# Side-chain swaps in a nanobody against a bacterial cupin domain-containing protein

The target is a bacterial cupin domain-containing protein.

Target sequence: MADARVAPDNTPSMDLRGIPFQPTRHHGVAIHFYYSDRERGHAAVMIKMAPGSSYPRHRHKGAEELLILQGGYRDELGEHRAGEFVRYEDGSTHHPVALPGEDCVFFAIAQEGIELL

Starting nanobody, numbered sequentially along the chain: QVKLEESGGGLVQAGGSLRLSCAASERISGTYVMAWFRQAPGAEREFVAVIFRLGGFTYYADSVKGRFTISRDNAKVTVYLQMNNLKREDTAVYFCAVSKKRKGKKKGRSKTYWGQGTQVTVSS

Predicted structure:
């Protein structure tokens, strides 16, 4: 039985070049929607953040789950890098800043979206 | 220590189907994400499908979209991959992965647990 553990060579890989990212109003931050239900606030997105870019401090209006596919970002909970899952609970706040190096690309599933602070 | 136990691989003719299963050896507390990856001989490990706990949202690599379905057992930490209309390029070792936040840490990094892999071989 294989030993399940985290290792550098186990970093997830997928082809990100074909994802039709569109710019947001926030410099260095682009988004692609896979699913959006405005009535319920549900969304499934891919987000790309250029190194050093940030998204404004915000509060999660419901639970949000992320899987990081490339690069990473830092917030009040620490650094989060490719291969890592991050969950934010309803009502939590943070101010994410992309780490230096390559673009930070992650999947995000949100229940109720966010509220800028 | 979480151990992942995969089953369901084997030899199948092109156009056929297989169902892969992966179960955790113990309950995983907290929130986790489950996924399948695969690695063909001489290639890098590549993403196949992911299922999030939140809303049951799923996502698939373009190469398998419409043919593969990822699902999970609500009662325990188990993930499945239903593989239909199999093609020779689907031949690979399939790995399940579970990614969760580390226990007991406010600012802890998540940890990904990998299964041993199960061979899928598609013949013409």
């Amino acid at each position: 039985m294989a030993d399940a553990r985290v290792a550098p060579d186990n970093t997830p890989s997928m082809d990100l070049r074909g994802i039709p990212f569109q710019p947001t109003r926030h410099h260095g931050v682009a988004i692609h929607f896979y699913y959006s239900d405005r009535e319920r606030g549900h969304a499934a997105v891919m987000i790309k953040m250029a190194p050093g870019s940030s998204y404004p401090r915000h509060r999660h209006k419901g639970a949000e789950e992320l899987l990081i596919l490339q690069g990473g970002y830092r917030d009040e909970l620490g650094e989060h890098r490719a291969g890592e899952f991050v969950r934010y609970e309803d009502g939590s706040t943070h101010h994410p800043v992309a780490l230096p190096g390559e673009d930070c690309v992650f999947f995000a599933i949100a229940q109720e979206g966010i509220e800028l602070l | 220590q979480v151990k992942l136990e995969e089953s369901g691989g084997g030899l199948v003719q092109a156009g056929g189907s297989l169902r892969l299963s992966c179960a955790a050896s113990e309950r995983i507390s907290g929130t986790y994400v489950m996924a399948w990856f695969r690695q063909a001989p001489g290639a890098e490990r590549e993403f196949v499908a992911v299922i999030f706990r939140l809303g049951g949202f799923t996502y698939y690599a373009d190469s398998v979209k419409g043919r593969f379905t990822i699902s999970r057992d609500n009662a325990k930490v188990t993930v499945y991959l239903q593989m239909n209309n199999l093609k020779r390029e689907d031949t690979a070792v399939y790995f399940c992965a579970v990614s969760k936040k580390r226990k007991g840490k406010k600012k802890g990094r998540s940890k990904t647990y990998w299964g041993q892999g199960t061979q899928v071989t598609v013949s013409s």

All structures and effects described here come from modelling, and none has been checked by experiment.

1. The first variant is Phe52→Leu, in the binder's CDR2. Phe52 lies against target residues Glu65, Leu66, Leu67, Phe107 and Ile109. Predicted affinity decreases, and the starting design remains the baseline. The variant cannot be placed reliably on the target, so its contacts are unknown. Leucine is hydrophobic too, but probably covers this largely nonpolar patch less fully than a flat ring.

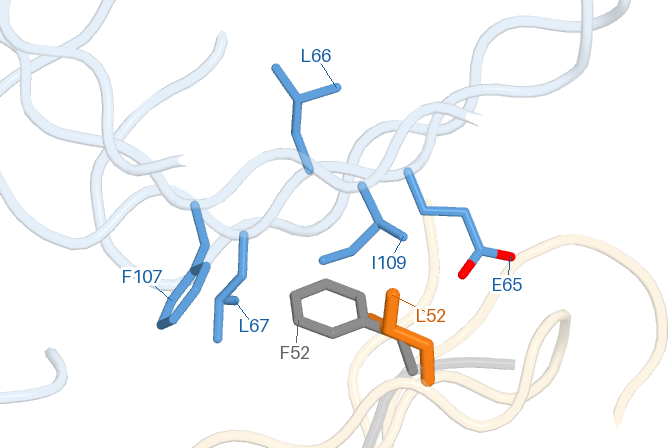
Phe52→Leu, overlaid on the earlier design's pose, near target Glu65, Leu66, Leu67, Phe107 and Ile109, with the old side chain gray, the new one orange and target residues blue. Only one of the repeated predictions is pictured each time, with dashes for its possible hydrogen bonds; the description keeps to bonds found in a majority of the models.

2. Phe52→Tyr adds a hydroxyl to the ring that meets those same five target residues. The variant is a poorer predicted binder and is set aside. Its position on the target is also uncertain. The hydroxyl may lack either room or a hydrogen-bond partner among the nonpolar side chains.

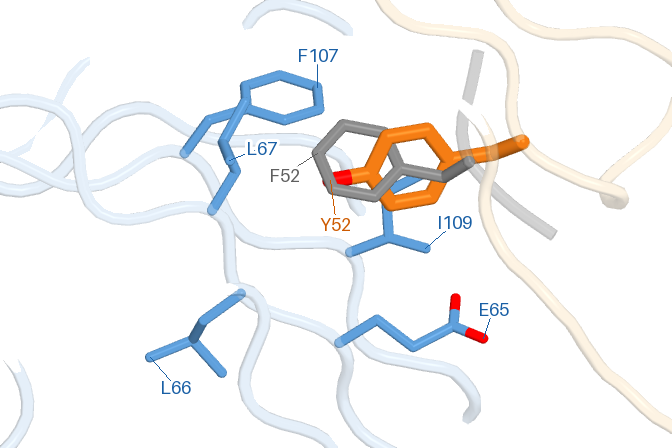
Phe52→Tyr with target Glu65, Leu66, Leu67, Phe107 and Ile109.

3. Val33→Pro changes a CDR1 residue that touches target Phe85. The modelled interaction gets much stronger, and this variant becomes the baseline. Pro33 keeps Phe85 and also reaches target Glu65, while the binder shifts its pose. Binder Ala35 and Val50 now meet Phe85, and binder Arg109 forms a hydrogen bond to the backbone of target Leu77. Binder Thr31 leaves Phe85 and Arg87, and binder Ser110 no longer rests against Phe85. Proline restricts the backbone, so the gain may come from a better-seated loop and interface as much as from the one added contact.

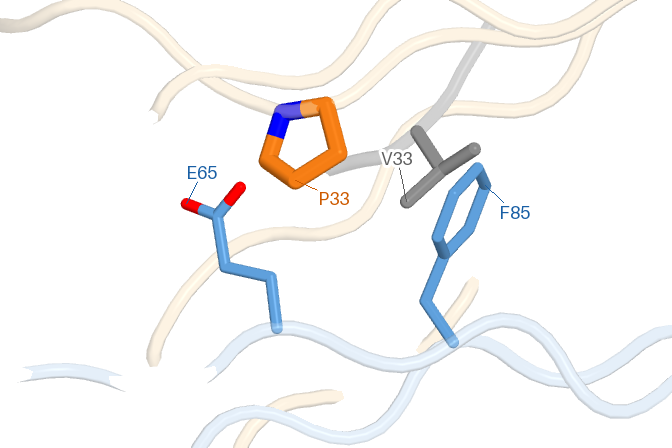
Val33→Pro with target Glu65 and Phe85.

4. Phe57→Tyr alters a CDR2 ring that contacts target Tyr34, Ala44, Phe107 and Ile109. The predicted effect is negative, so Phe57 stays. Tyr57 makes no consistent contact with the target, and binder Asp62 comes close to the like-charged target Asp15. A hydroxyl is costly to bury without a partner, which may keep the ring out of this hydrophobic site.

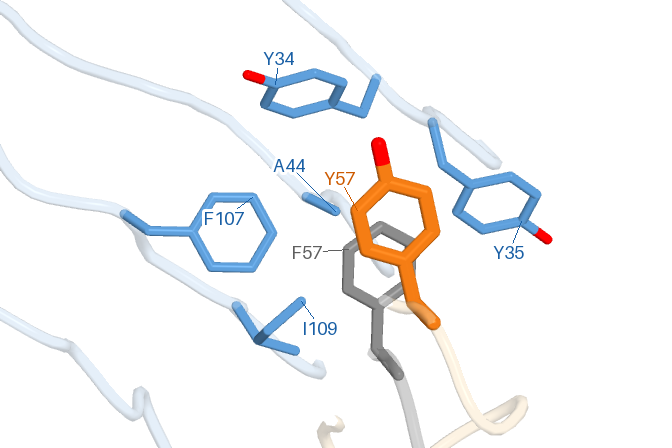
Phe57→Tyr with target Tyr34, Tyr35, Ala44, Phe107 and Ile109.

5. Thr112→Asn replaces a CDR3 residue that, in the baseline, hydrogen-bonds to the backbone of target Phe85. The modelled interaction gets weaker, and the swap is dropped. Asn112 bonds to the backbone of target Gly83 instead and touches Glu84, while the bond from binder Arg109 to target Leu77 disappears. The longer polar side chain seems to change how CDR3 sits along this target strand.

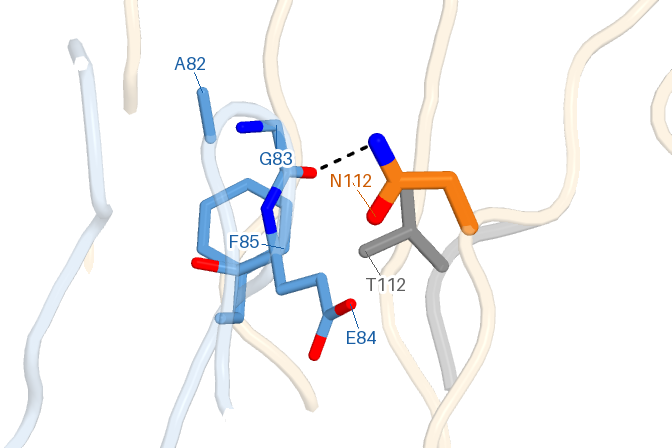
Thr112→Asn, with the old binder overlaid on the new pose, near target Ala82, Gly83, Glu84 and Phe85.

6. Val50→Thr exchanges a methyl for a hydroxyl at a CDR2 position touching target Leu67 and Phe85. Predicted affinity falls, and valine is retained. Thr50 keeps only Leu67. Binder Pro33 loses target Glu65, and binder Phe57 trades target Ala44 for Tyr35. Since the two side chains have nearly the same shape, polarity between two hydrophobic partners is the likely problem.

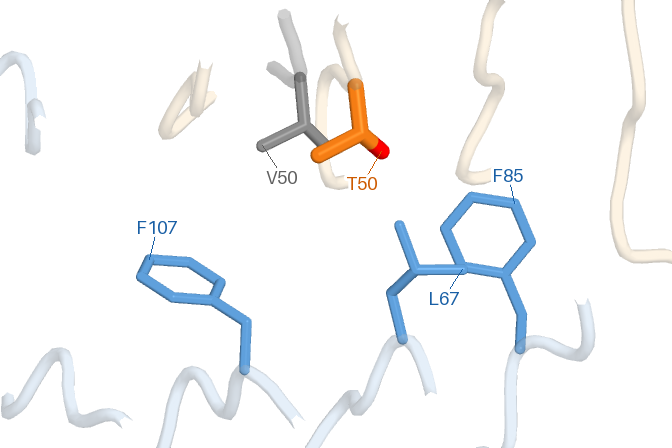
Val50→Thr with target Leu67, Phe85 and Phe107.

7. Arg53→Asn swaps a CDR2 residue that makes both a backbone hydrogen bond and a salt bridge with target Glu65, and sits near target Arg87. This variant is a better predicted binder and takes over as the baseline. Asn53 keeps the backbone bond, while the salt bridge and the close approach of two positive charges both vanish. Relief of that repulsion, achieved with a compact side chain, plausibly outweighs the lost ion pair.

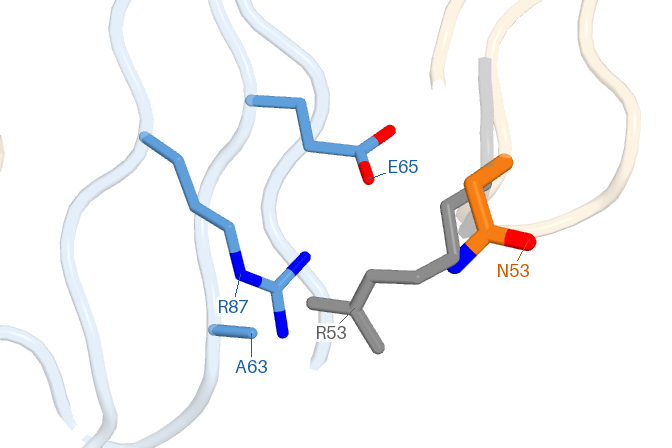
Arg53→Asn with target Ala63, Glu65 and Arg87.

8. Leu54→Arg puts a charge on the next CDR2 residue. Leu54 touches target Ala63, Glu64, Glu65, Ile109 and Gln111, and its backbone hydrogen-bonds to Glu65. Predicted affinity drops sharply, and the baseline is unchanged. No dependable binding arrangement emerges. Despite the two nearby glutamates, the site appears to need a compact hydrophobic group and to accommodate a long, charged one badly.

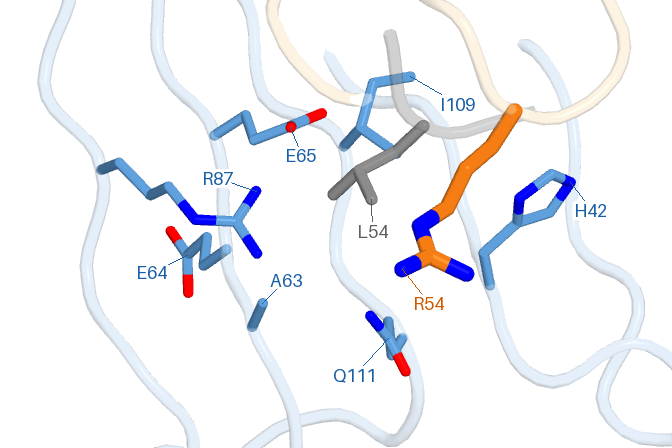
Leu54→Arg with target His42, Ala63, Glu64, Glu65, Arg87, Ile109 and Gln111.

9. Tyr59→Met removes a CDR2 ring that contacts target Met14, Tyr34, Met46 and Phe107 and hydrogen-bonds to Tyr34. The predicted effect is about neutral, and the baseline keeps Tyr59. Met59 touches only Tyr34 and Phe107, with no hydrogen bond. Binder Phe47 gains target Phe107, and binder Phe57 moves from Phe107 to Tyr35. The contact of binder Ala35 with target Phe85 and the bond of binder Arg109 to target Leu77 are lost. These losses do not readily explain an unchanged result, although repacking may compensate for them.

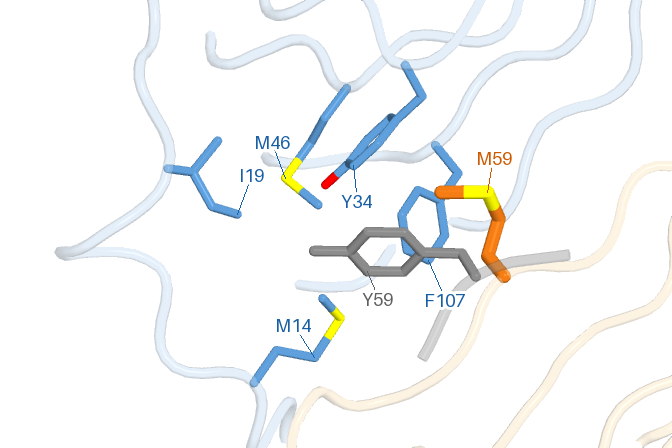
Tyr59→Met with target Met14, Ile19, Tyr34, Met46 and Phe107.

10. Leu54→Ile moves the branch point of the side chain that lies against target Ala63, Glu64, Glu65, Ile109 and Gln111. Predicted affinity increases, and Ile54 enters the baseline. It keeps all five partners and the backbone bond to Glu65, and binder Phe57 gains target Tyr35. The contacts say little about the cause. Branching nearer the backbone may give a closer fit or a steadier loop at the same side-chain volume.

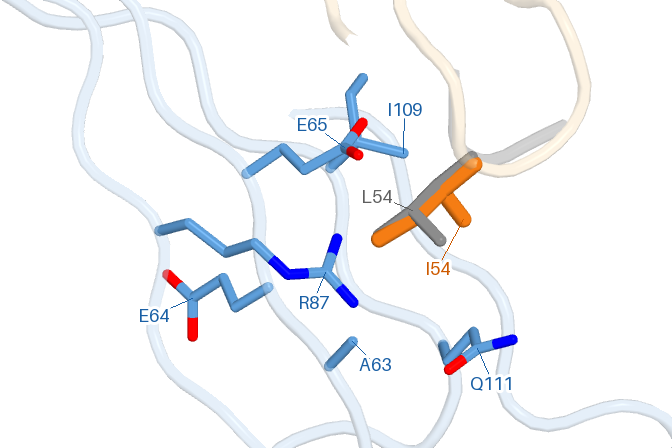
Leu54→Ile with target Ala63, Glu64, Glu65, Arg87, Ile109 and Gln111.

11. Phe52→Lys introduces a flexible cation where the ring meets target Glu65, Leu66, Leu67, Phe107 and Ile109. The variant is a far poorer predicted binder and is discarded. Its placement is unresolved. Any pairing with Glu65 probably cannot repay the loss of the ring and the burial of a charge among hydrophobic residues.

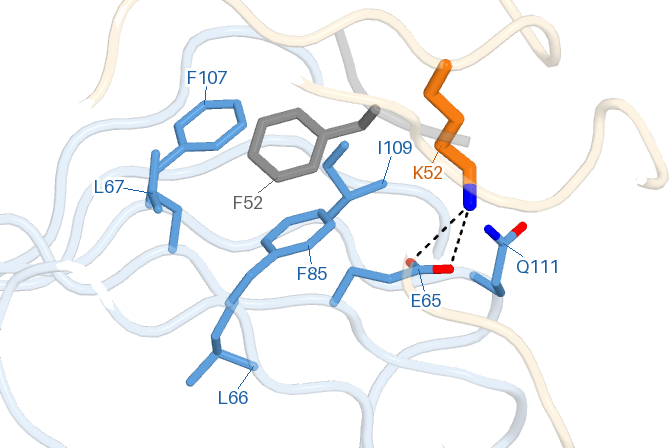
Phe52→Lys with target Glu65, Leu66, Leu67, Phe85, Phe107, Ile109 and Gln111.

12. Phe52→Ile offers the same target patch a branched aliphatic side chain in place of the ring. The modelled interaction gets much weaker, so the baseline stands. Again the binder has no well-defined position. Together with the leucine variant, this suggests that hydrophobicity alone is insufficient and that the ring's size and flatness matter.

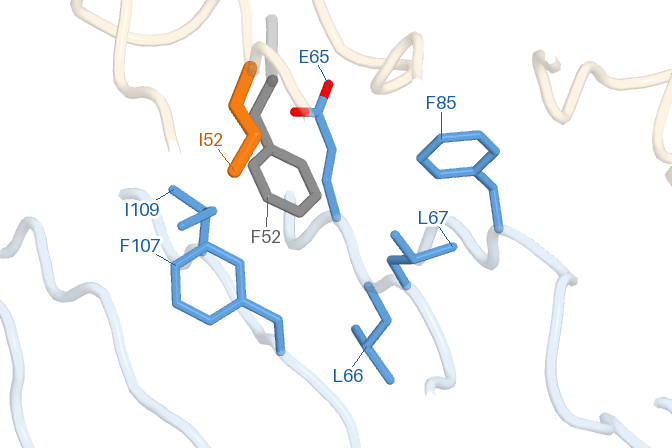
Phe52→Ile, overlaid on the earlier design's pose, near target Glu65, Leu66, Leu67, Phe85, Phe107 and Ile109.

13. Phe52→Tyr is repeated on the baseline that now carries Pro33, Asn53 and Ile54, where Phe52 still touches the same five target residues. The predicted effect is strongly negative, and Phe52 is kept. No trustworthy model of the complex results. The intervening swaps apparently leave the site no more tolerant of a hydroxyl.

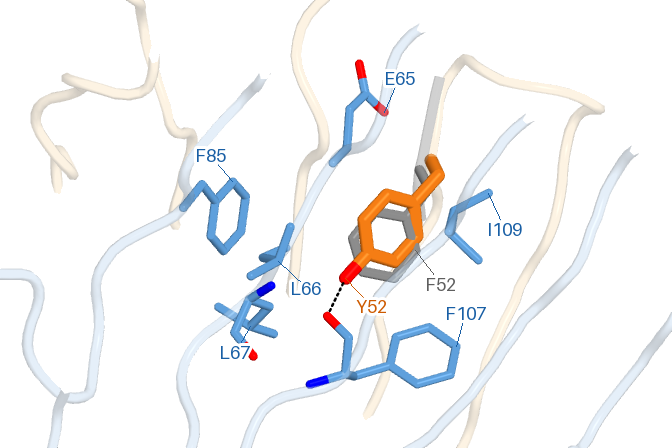
Phe52→Tyr with target Glu65, Leu66, Leu67, Phe85, Phe107 and Ile109.

14. Asn53→Trp enlarges a residue whose only contact is its backbone hydrogen bond to target Glu65. Predicted affinity decreases, leaving Asn53 in place. Trp53 keeps that bond but adds no contact, and binder Phe57 loses target Tyr35. Neutrality alone is thus not enough here, perhaps because a bulky ring without a partner disturbs the loop.

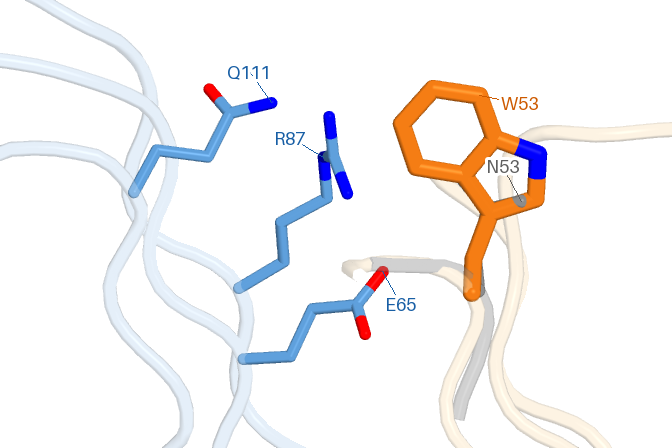
Asn53→Trp with target Glu65, Arg87 and Gln111.

15. Ile54→Val trims one carbon from the side chain touching target Ala63, Glu64, Glu65, Ile109 and Gln111. The result is a poorer predicted binder, and it is not carried forward. Val54 keeps the backbone bond and three of those partners but no longer reaches Ala63 or Glu64. Binder Phe47 and Val50 gain target Phe107, while binder Phe57 loses Tyr35. Valine branches as isoleucine does, so the loss probably reflects its shorter reach.

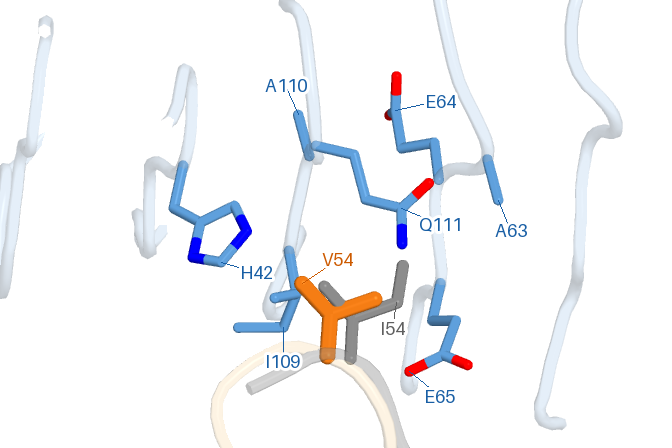
Ile54→Val with target His42, Ala63, Glu64, Glu65, Ile109, Ala110 and Gln111.

16. Gly55→Ile adds a side chain at a CDR2 position with no stable target contact. The modelled interaction gets stronger, and the variant becomes the baseline. Ile55 meets target Tyr35, His42 and Ile109. Binder Val50 gains target Phe107, and binder Phe52 gains Phe85. Three binder contacts lapse: Glu44 with target Ser13, Phe57 with target Tyr35, and Tyr59 with target Met46. The isoleucine likely helps by covering surface that glycine left unused, extending the hydrophobic cluster around target Ile109.

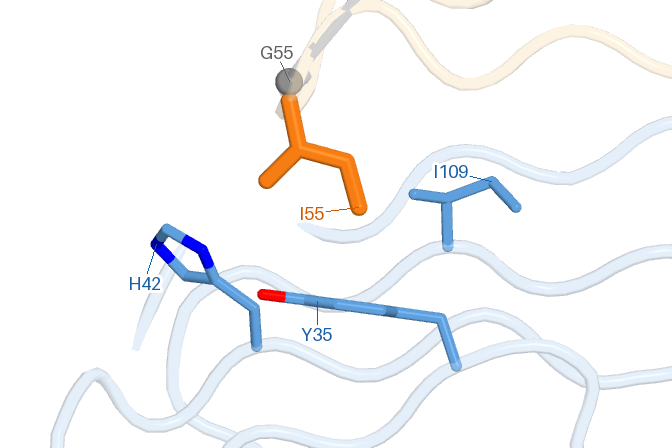
Gly55→Ile with target Tyr35, His42 and Ile109.

The best design overall is Val33→Pro/Arg53→Asn/Leu54→Ile/Gly55→Ile. It is a far better predicted binder than the starting nanobody, and its interface is modelled with confidence.

Final sequence: QVKLEESGGGLVQAGGSLRLSCAASERISGTYPMAWFRQAPGAEREFVAVIFNIIGFTYYADSVKGRFTISRDNAKVTVYLQMNNLKREDTAVYFCAVSKKRKGKKKGRSKTYWGQGTQVTVSS

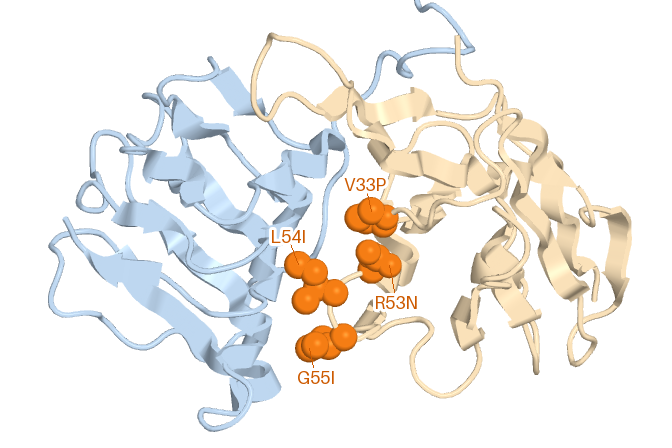
The whole final complex, with the target pale blue, the binder pale orange and the side chains that differ from the start shown as orange spheres.

The predictions favor a binder that covers the hydrophobic strand surface formed by target Leu67, Phe85, Phe107 and Ile109, mainly through CDR2. On the binder, position 52 is best served by phenylalanine, with all four alternatives tried predicted to bind more poorly. Around it, the models prefer nonpolar valine at 50, phenylalanine at 57 and isoleucine at both 54 and 55. Proline at 33, against target Glu65 and Phe85, brings the one large predicted gain from a single swap.

At the polar margins, the predictions favor a small neutral residue at binder position 53, intact backbone bonds from 53 and 54 to target Glu65, and threonine at 112 bonding to the backbone of target Phe85. Position 59 accepts either tyrosine or methionine. They disfavor added hydroxyls at 50, 52 and 57, aliphatic substitutes at 52, a shorter side chain at 54 and a bulky ring at 53. Positive charge at 52 to 54 is also best avoided, even though target glutamates lie within reach.